The target was a PIN domain-containing protein from Chroococcales.

Target sequence: MLKVLIDTHVFLWYVTNNKQLRDNHKIMINERENLVYLSQASIWEMAIKYSLRKLTFDTPFREFIESQIQINDFQILPLNLLHFEQVAQLPFQHQDPFDRMIIAQAIAENVPVISYDQVFDCYIVKRL

Starting minibinder sequence: MSLVEKVAEAVSKLVQEYRLSDETEIEANVREGRKGGYVIRIVERVGGWINLMLMRIPPEEFSVEKGKEVARKALENREKHVRIRILD

All structures and binding effects described here were computed, and none was measured.

The first mutant changed binder Arg31 to Trp and Ile84 to Met, and its predicted affinity rose. On the first strand, Trp31 gave up the arginine's hydrogen bonds to target Tyr14, Ile71 and Asn72 but still lay against target Asn30. On the fourth strand, Met84 kept isoleucine's contacts with target Phe57 and Phe64 and also reached Thr16. A longer, flexible side chain may have fitted this largely nonpolar patch better, although neither mutation was tested alone. The mutant became the incumbent.

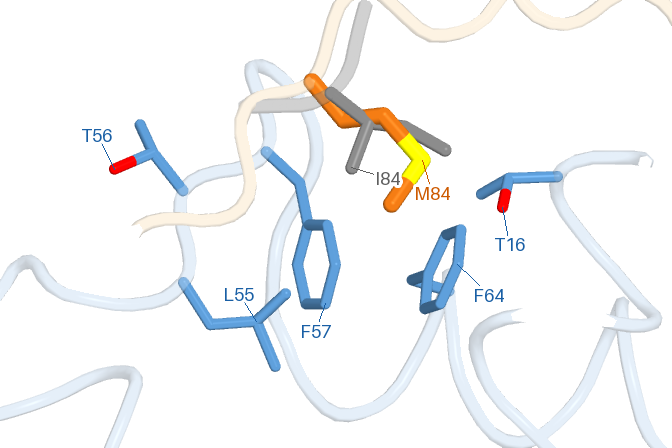
Binder Ile84 to Met near target Thr16, Phe57 and Phe64, with the old side chain gray, the new one orange and target residues blue. Dashes in these pictures mark polar contacts in a single prediction; the description keeps to bonds found in a majority of the models.

Combining Arg34 to Thr with Arg41 to Trp was predicted to weaken binding greatly. From its loop, binder Arg34 had hydrogen-bonded to the backbone of target Ile29, Glu31, Asn72 and Asp73, whereas threonine merely rested on Asp73. On the second strand, Trp41 traded bonds to target Tyr14 and Asn72 for one to the Val15 backbone and new packing. Neither replacement could offer arginine's spread of hydrogen-bond donors, a likely reason for the fall.

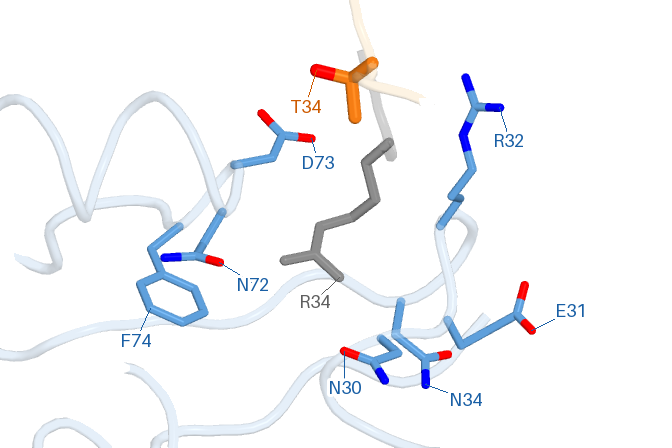
Binder Arg34 to Thr beside target Glu31, Arg32, Asn72 and Asp73.

A mutant carrying Gly33 to Tyr, Ile50 to Gln and Leu87 to Glu ranked far below the incumbent. Binder Tyr33 settled against target Asp73, while neighbouring Arg34 lost bonds to the target backbone. Gln50 still touched target Thr16, and Glu87 still touched target Lys54. Making these two nonpolar contacts polar may have been costly, but the contacts did not single out a cause.

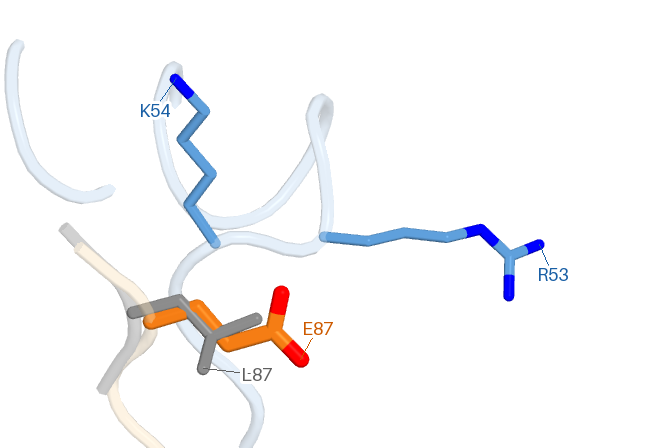
Binder Leu87 to Glu beside target Arg53 and Lys54.

With Gly33 to Asp, Lys35 to Gln and Met84 to Phe, predicted affinity fell sharply. The loop mutations added a negative charge and removed a positive one beside target Asp73, probably an unfavourable exchange, and binder Arg34 again lost several backbone partners. Phe84 retained methionine's contacts and added target Leu55, but this wider packing did not rescue the combination.

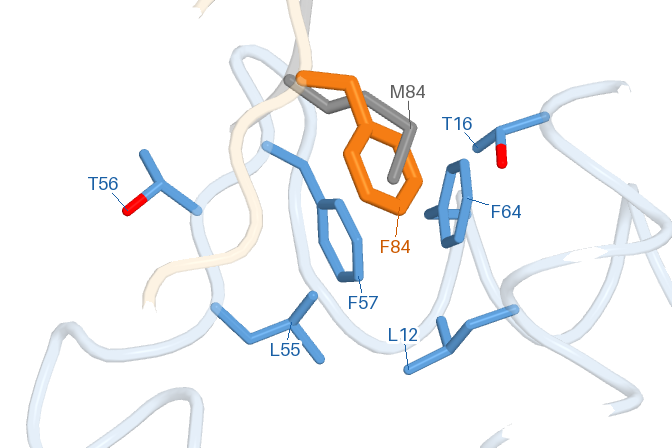
Binder Met84 to Phe among target Thr16, Leu55, Phe57 and Phe64.

Arg56 to His, Arg85 to Leu and Ile86 to Trp together lowered predicted affinity steeply. On the third strand, binder Arg56 had formed a salt bridge with target Asp73 and a hydrogen bond to the Ile71 backbone. The shorter, mostly neutral histidine made neither, which plausibly contributed. Leu85 preserved the backbone pairing with target Thr56, and Trp86 extended its packing from target Leu12 and Leu55 to His9 and Trp13, without saving the mutant.

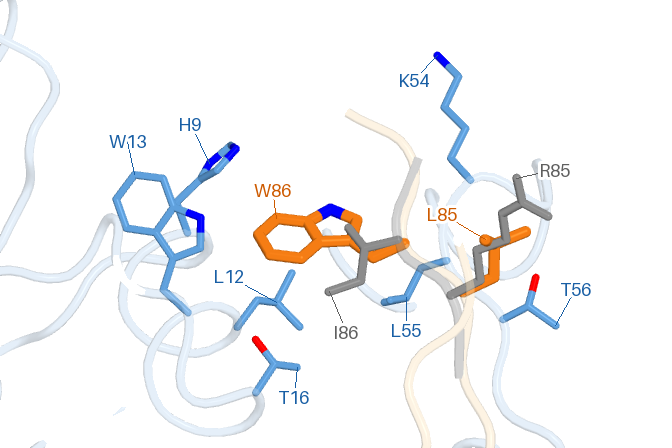
Binder Ile86 to Trp and Arg85 to Leu near target His9, Leu12, Trp13, Leu55 and Thr56.

Introducing Glu32 to Asp, Gly33 to Arg and Lys35 to Tyr left predicted affinity about the same, and the incumbent stayed. Binder Asp32 kept the salt bridge to target Arg32. The new Arg33 paired with target Asp73 and bonded to the Gln70 backbone, while Tyr35 only grazed the surface. These gains may have offset the bonds that binder Arg34 lost. Because the same bonds had vanished in the two earlier Gly33 mutants, their loss alone seemed insufficient to explain those declines.

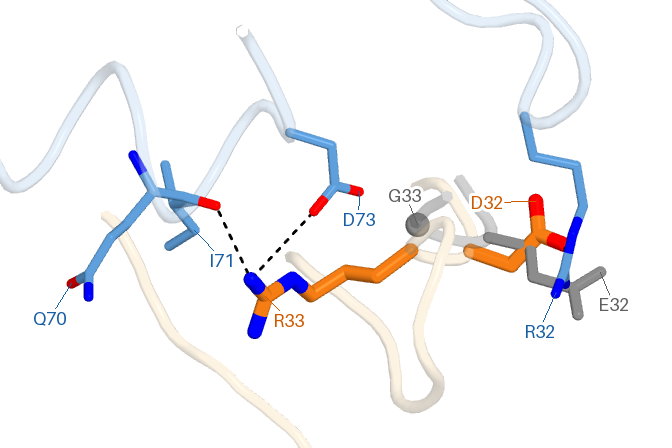
Binder Gly33 to Arg and Glu32 to Asp near target Arg32, Gln70 and Asp73.

The combination of Ala8 to Arg, Asp22 to Pro and Arg45 to Tyr was predicted to strengthen binding. On the second strand, Tyr45 kept arginine's hydrogen bond to the backbone of target Thr16 and added another to that residue, as a hydroxyl that both donates and accepts can do. Binder Arg41 also gained a bond to target Asn17. Arg8, in the first helix, and Pro22, in a loop, made no lasting target contact, though indirect effects could not be excluded. All three were carried into the new incumbent.

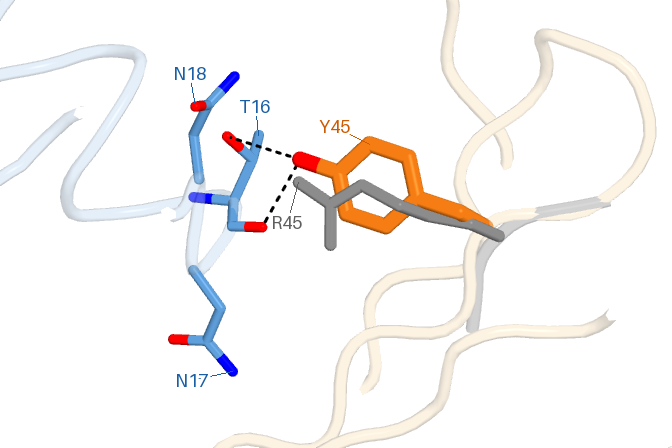
Binder Arg45 to Tyr beside target Thr16, Asn17 and Asn18.

Predicted affinity fell when Glu27 to His was paired with Arg83 to Asn. On the first strand, His27 retained a bond from its backbone to target Asn17 but lost the salt bridge to Lys19, and binder Asn29 switched from target Asn17 to Asn30. Asn83 preserved the backbone bonds to target Asp58, although it removed a positive charge near that acid. Poorer charge matching was a possible cause.

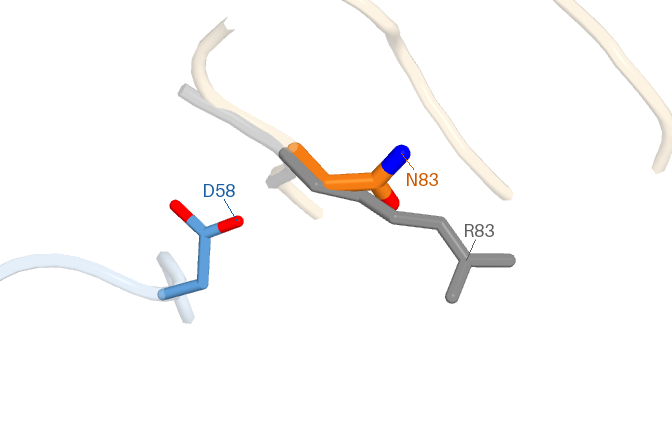
Binder Arg83 to Asn beside target Asp58.

The mutant with Arg34 to Ser and His81 to Tyr ranked lower than the incumbent. Binder Ser34 hydrogen-bonded to target Asp73 but was too short to reach the backbone of target Ile29, Glu31 and Asn34 as arginine had. Since loop position 81 only brushed target Asp58 with either side chain, the missing arginine was the likelier explanation.

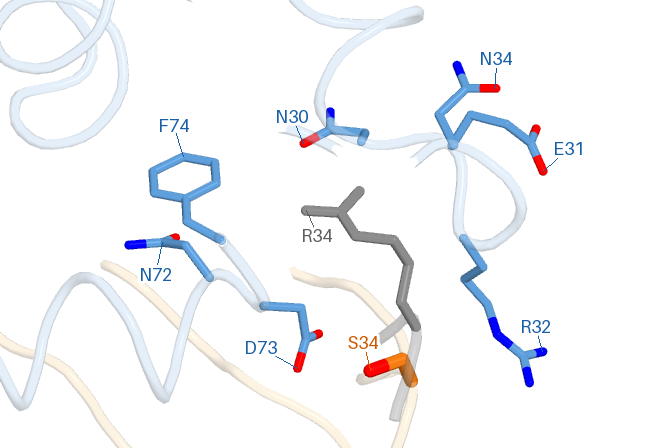
Binder Arg34 to Ser near target Glu31, Arg32, Asn34 and Asp73.

Together, Gly33 to Asp, Arg34 to Gly and Arg83 to His were predicted to weaken binding. Without a side chain, binder position 34 kept only its backbone bond to target Asp73, and nearby Trp31, Glu32 and Lys35 lost packing contacts. Asp33 hardly met the target, and His83 maintained the backbone bonds to target Asp58. The result again suggested that Arg34 helped anchor this part of the binder.

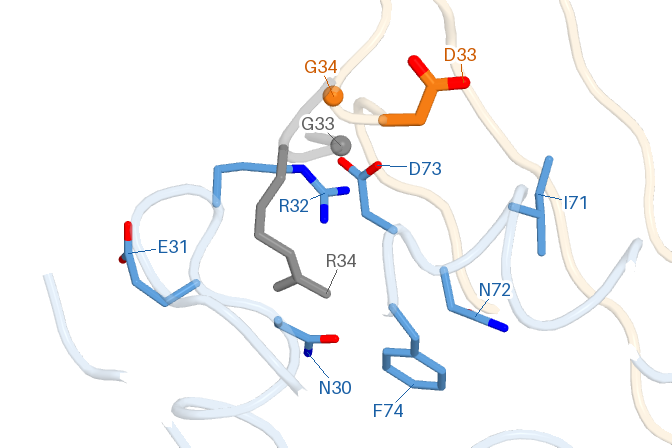
Binder Arg34 to Gly and Gly33 to Asp near target Arg32, Ile71 and Asp73.

Trp31 to Gln, Arg83 to Tyr and Leu87 to Gln produced a large drop in predicted affinity. Binder Gln31 formed a hydrogen bond to target Tyr14 in place of tryptophan's packing against Tyr14 and Asn30. Tyr83 and Gln87 kept their backbone pairing with target Asp58 and Lys54. The loss of nonpolar surface at positions 31 and 87 may have mattered, as may the bonds to the target backbone that binder Arg34 and Arg41 lost.

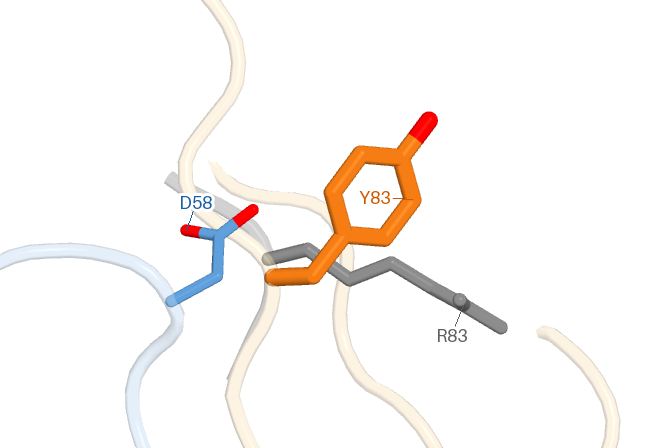
Binder Arg83 to Tyr beside target Asp58.

A mutant bearing Glu27 to Asp and Tyr45 to Lys ranked below the incumbent. Binder Asp27 kept its charge but bonded to target Asn17 and no longer paired with Lys19, while binder Asn29 lost its own bond to Asn17. Lys45, like the original arginine, bonded only to the backbone of target Thr16. This was consistent with a benefit from tyrosine's additional bond, without isolating it.

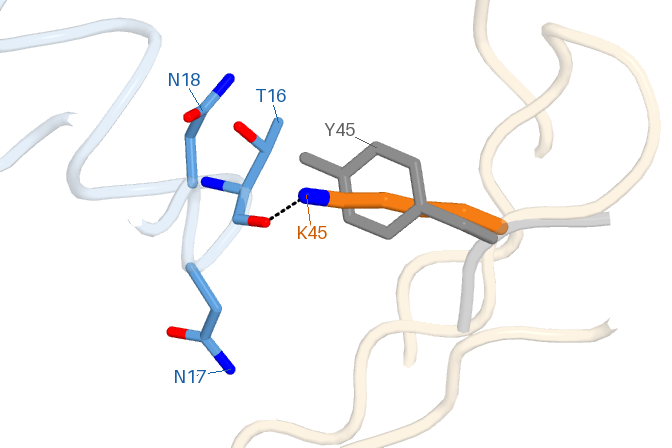
Binder Tyr45 to Lys beside target Thr16, Asn17 and Asn18.

After Val43 to Glu, Arg56 to Tyr and Asp88 to Lys, the design ranked far lower. No reliable bound arrangement emerged, so the new contacts were unknown. In the incumbent, binder Val43 lay against target Thr16 and Asn17, Arg56 paired with target Asp73, and Asp88 had no persistent partner. Placing a charge at a packed position while removing a salt bridge could have disrupted the interface.

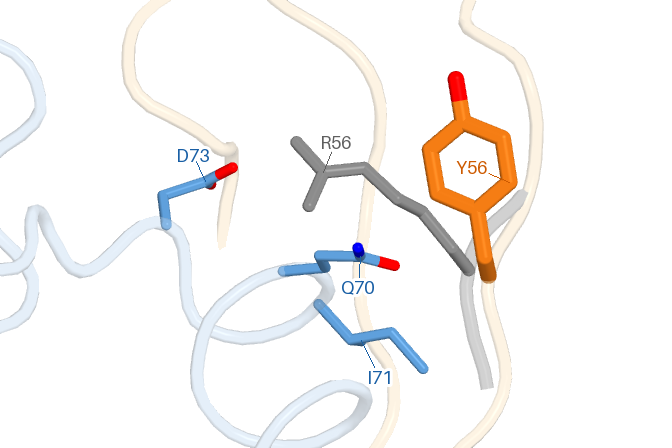
Binder Arg56 to Tyr, laid onto the incumbent's pose, near target Gln70, Ile71 and Asp73.

Asn29 to Tyr, Tyr45 to Thr and Leu52 to Gln were jointly predicted to weaken binding severely. Binder Tyr29 shifted from target Asn17 to Asn30, and the short Thr45 lost hold of target Thr16. On the third strand, Gln52 exchanged leucine's packing on target Phe64 for hydrogen bonds to Gln68 and the Val15 backbone. Such bonds must first displace water, and they may have been poor compensation for the lost contacts.

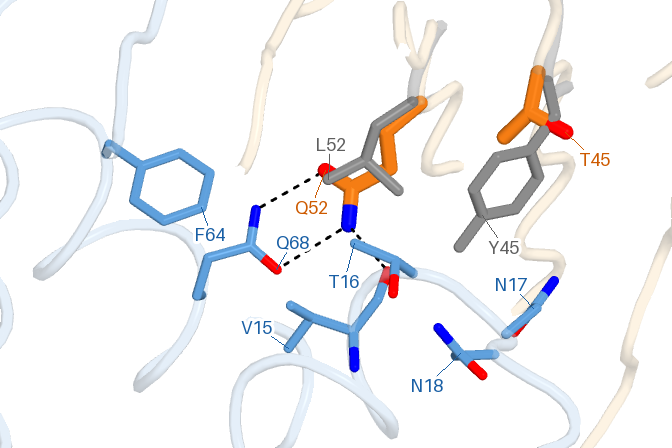
Binder Leu52 to Gln and Tyr45 to Thr near target Val15, Thr16, Phe64 and Gln68.

Predicted affinity fell steeply with Arg41 to Tyr, Arg85 to Ala and Leu87 to Asp. The complex could not be modelled with confidence, leaving only the old contacts to interpret. Binder Arg41 had linked target Tyr14, Asn17 and Asn72 through hydrogen bonds, a network that tyrosine was unlikely to reproduce. Binder positions 85 and 87 had paired with the backbone of target Thr56 and Lys54, and aspartate's low propensity for extended strands may have added to the damage.

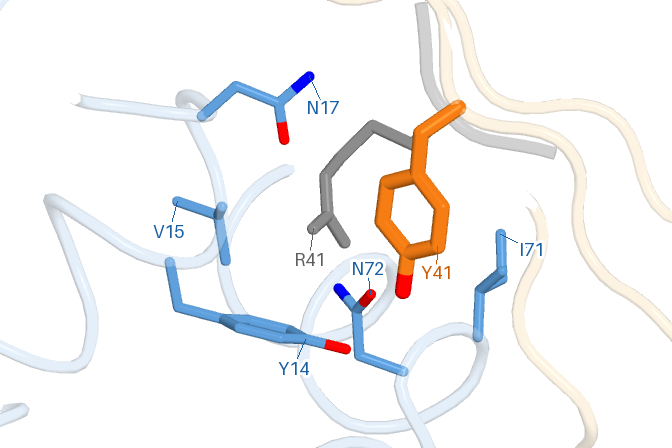
Binder Arg41 to Tyr, laid onto the incumbent's pose, near target Tyr14, Val15, Asn17 and Asn72.

With Glu27 to Ser, Asn29 to Val and Leu54 to Ser, predicted affinity rose. Binder Ser27 hydrogen-bonded to target Asn17, and Val29 packed against it in place of asparagine's bond. The salt bridge to target Lys19 disappeared, so it was evidently dispensable in this setting. On the third strand, Ser54 kept contact with target Ile71 but released Gln68, while binder Trp31, Val39 and Arg56 gained contacts along target Gln70 to Asn72. The smaller side chains may have let the sheet sit closer. This mutant became the incumbent.

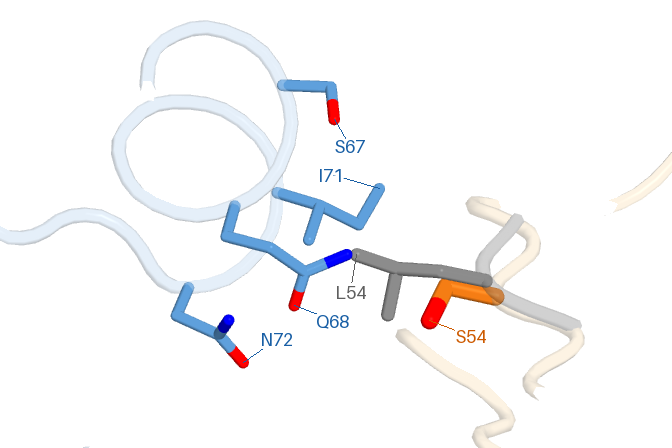
Binder Leu54 to Ser near target Gln68, Ile71 and Asn72.

The mutant combining Arg41 to Gln, Val82 to Ala and Met84 to Leu ranked far below it. Of arginine's hydrogen bonds to target Tyr14, Val15, Asn17 and Asn72, binder Gln41 kept only that to the Val15 backbone. Ala82 still touched target Phe64, and Leu84 retained methionine's partners. The lost network was the most visible explanation, although looser nonpolar packing may have contributed.

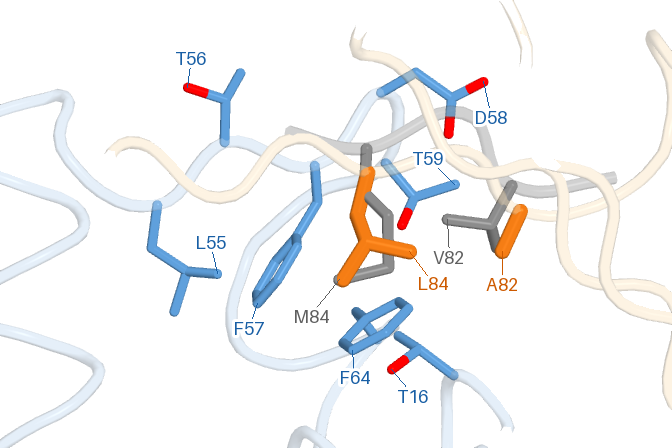
Binder Met84 to Leu and Val82 to Ala near target Thr16, Phe57 and Phe64.

The best design, which ranked far above the starting one, therefore carried Ala8 to Arg, Asp22 to Pro, Glu27 to Ser, Asn29 to Val, Arg31 to Trp, Arg45 to Tyr, Leu54 to Ser and Ile84 to Met. Its interface was predicted with confidence.

Final sequence: MSLVEKVREAVSKLVQEYRLSPETEISAVVWEGRKGGYVIRIVEYVGGWINLMSMRIPPEEFSVEKGKEVARKALENREKHVRMRILD

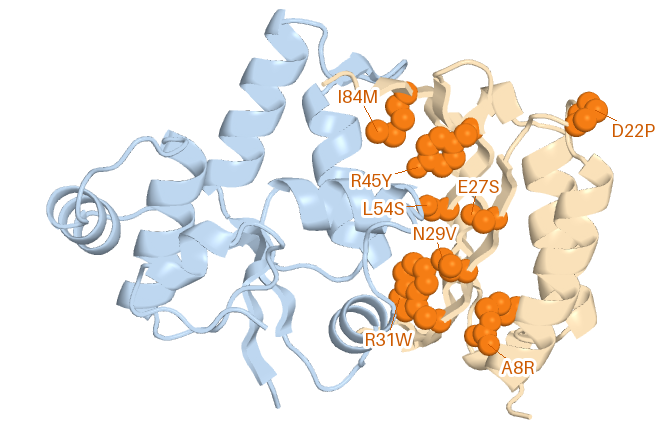
The whole final complex, with the target pale blue, the binder pale orange and side chains that differ from the start as orange spheres.

The predictions favoured long, positively charged hydrogen-bond donors at three binder positions: Arg34 for the target backbone at Ile29, Asn72 and Asp73; Arg41 for target Tyr14, Val15, Asn17 and Asn72; and Arg56 for target Asp73 and the backbone before it. Every mutant that replaced one of them, whether with a shorter or an aromatic residue, ranked lower.

They also favoured backbone pairing of binder positions 83, 85 and 87 with target Asp58, Thr56 and Lys54, supported by nonpolar side chains. Binder Leu52, Val82 and Met84 covered target Phe64, with Met84 also reaching Phe57, while Ile86 met target Leu12 and Leu87 lay along Lys54. Elsewhere, the preferred design placed tryptophan at 31 against target Asn30, tyrosine at 45 against target Thr16, and small residues at 27, 29 and 54.

The changes to avoid, on these predictions, were polar replacements at binder positions 43, 50, 52 and 87, an acid at 33 near target Asp73, and bulky aromatics at 84 and 86. Because every mutant combined mutations, these preferences remained inferences, firmest where several different substitutions agreed.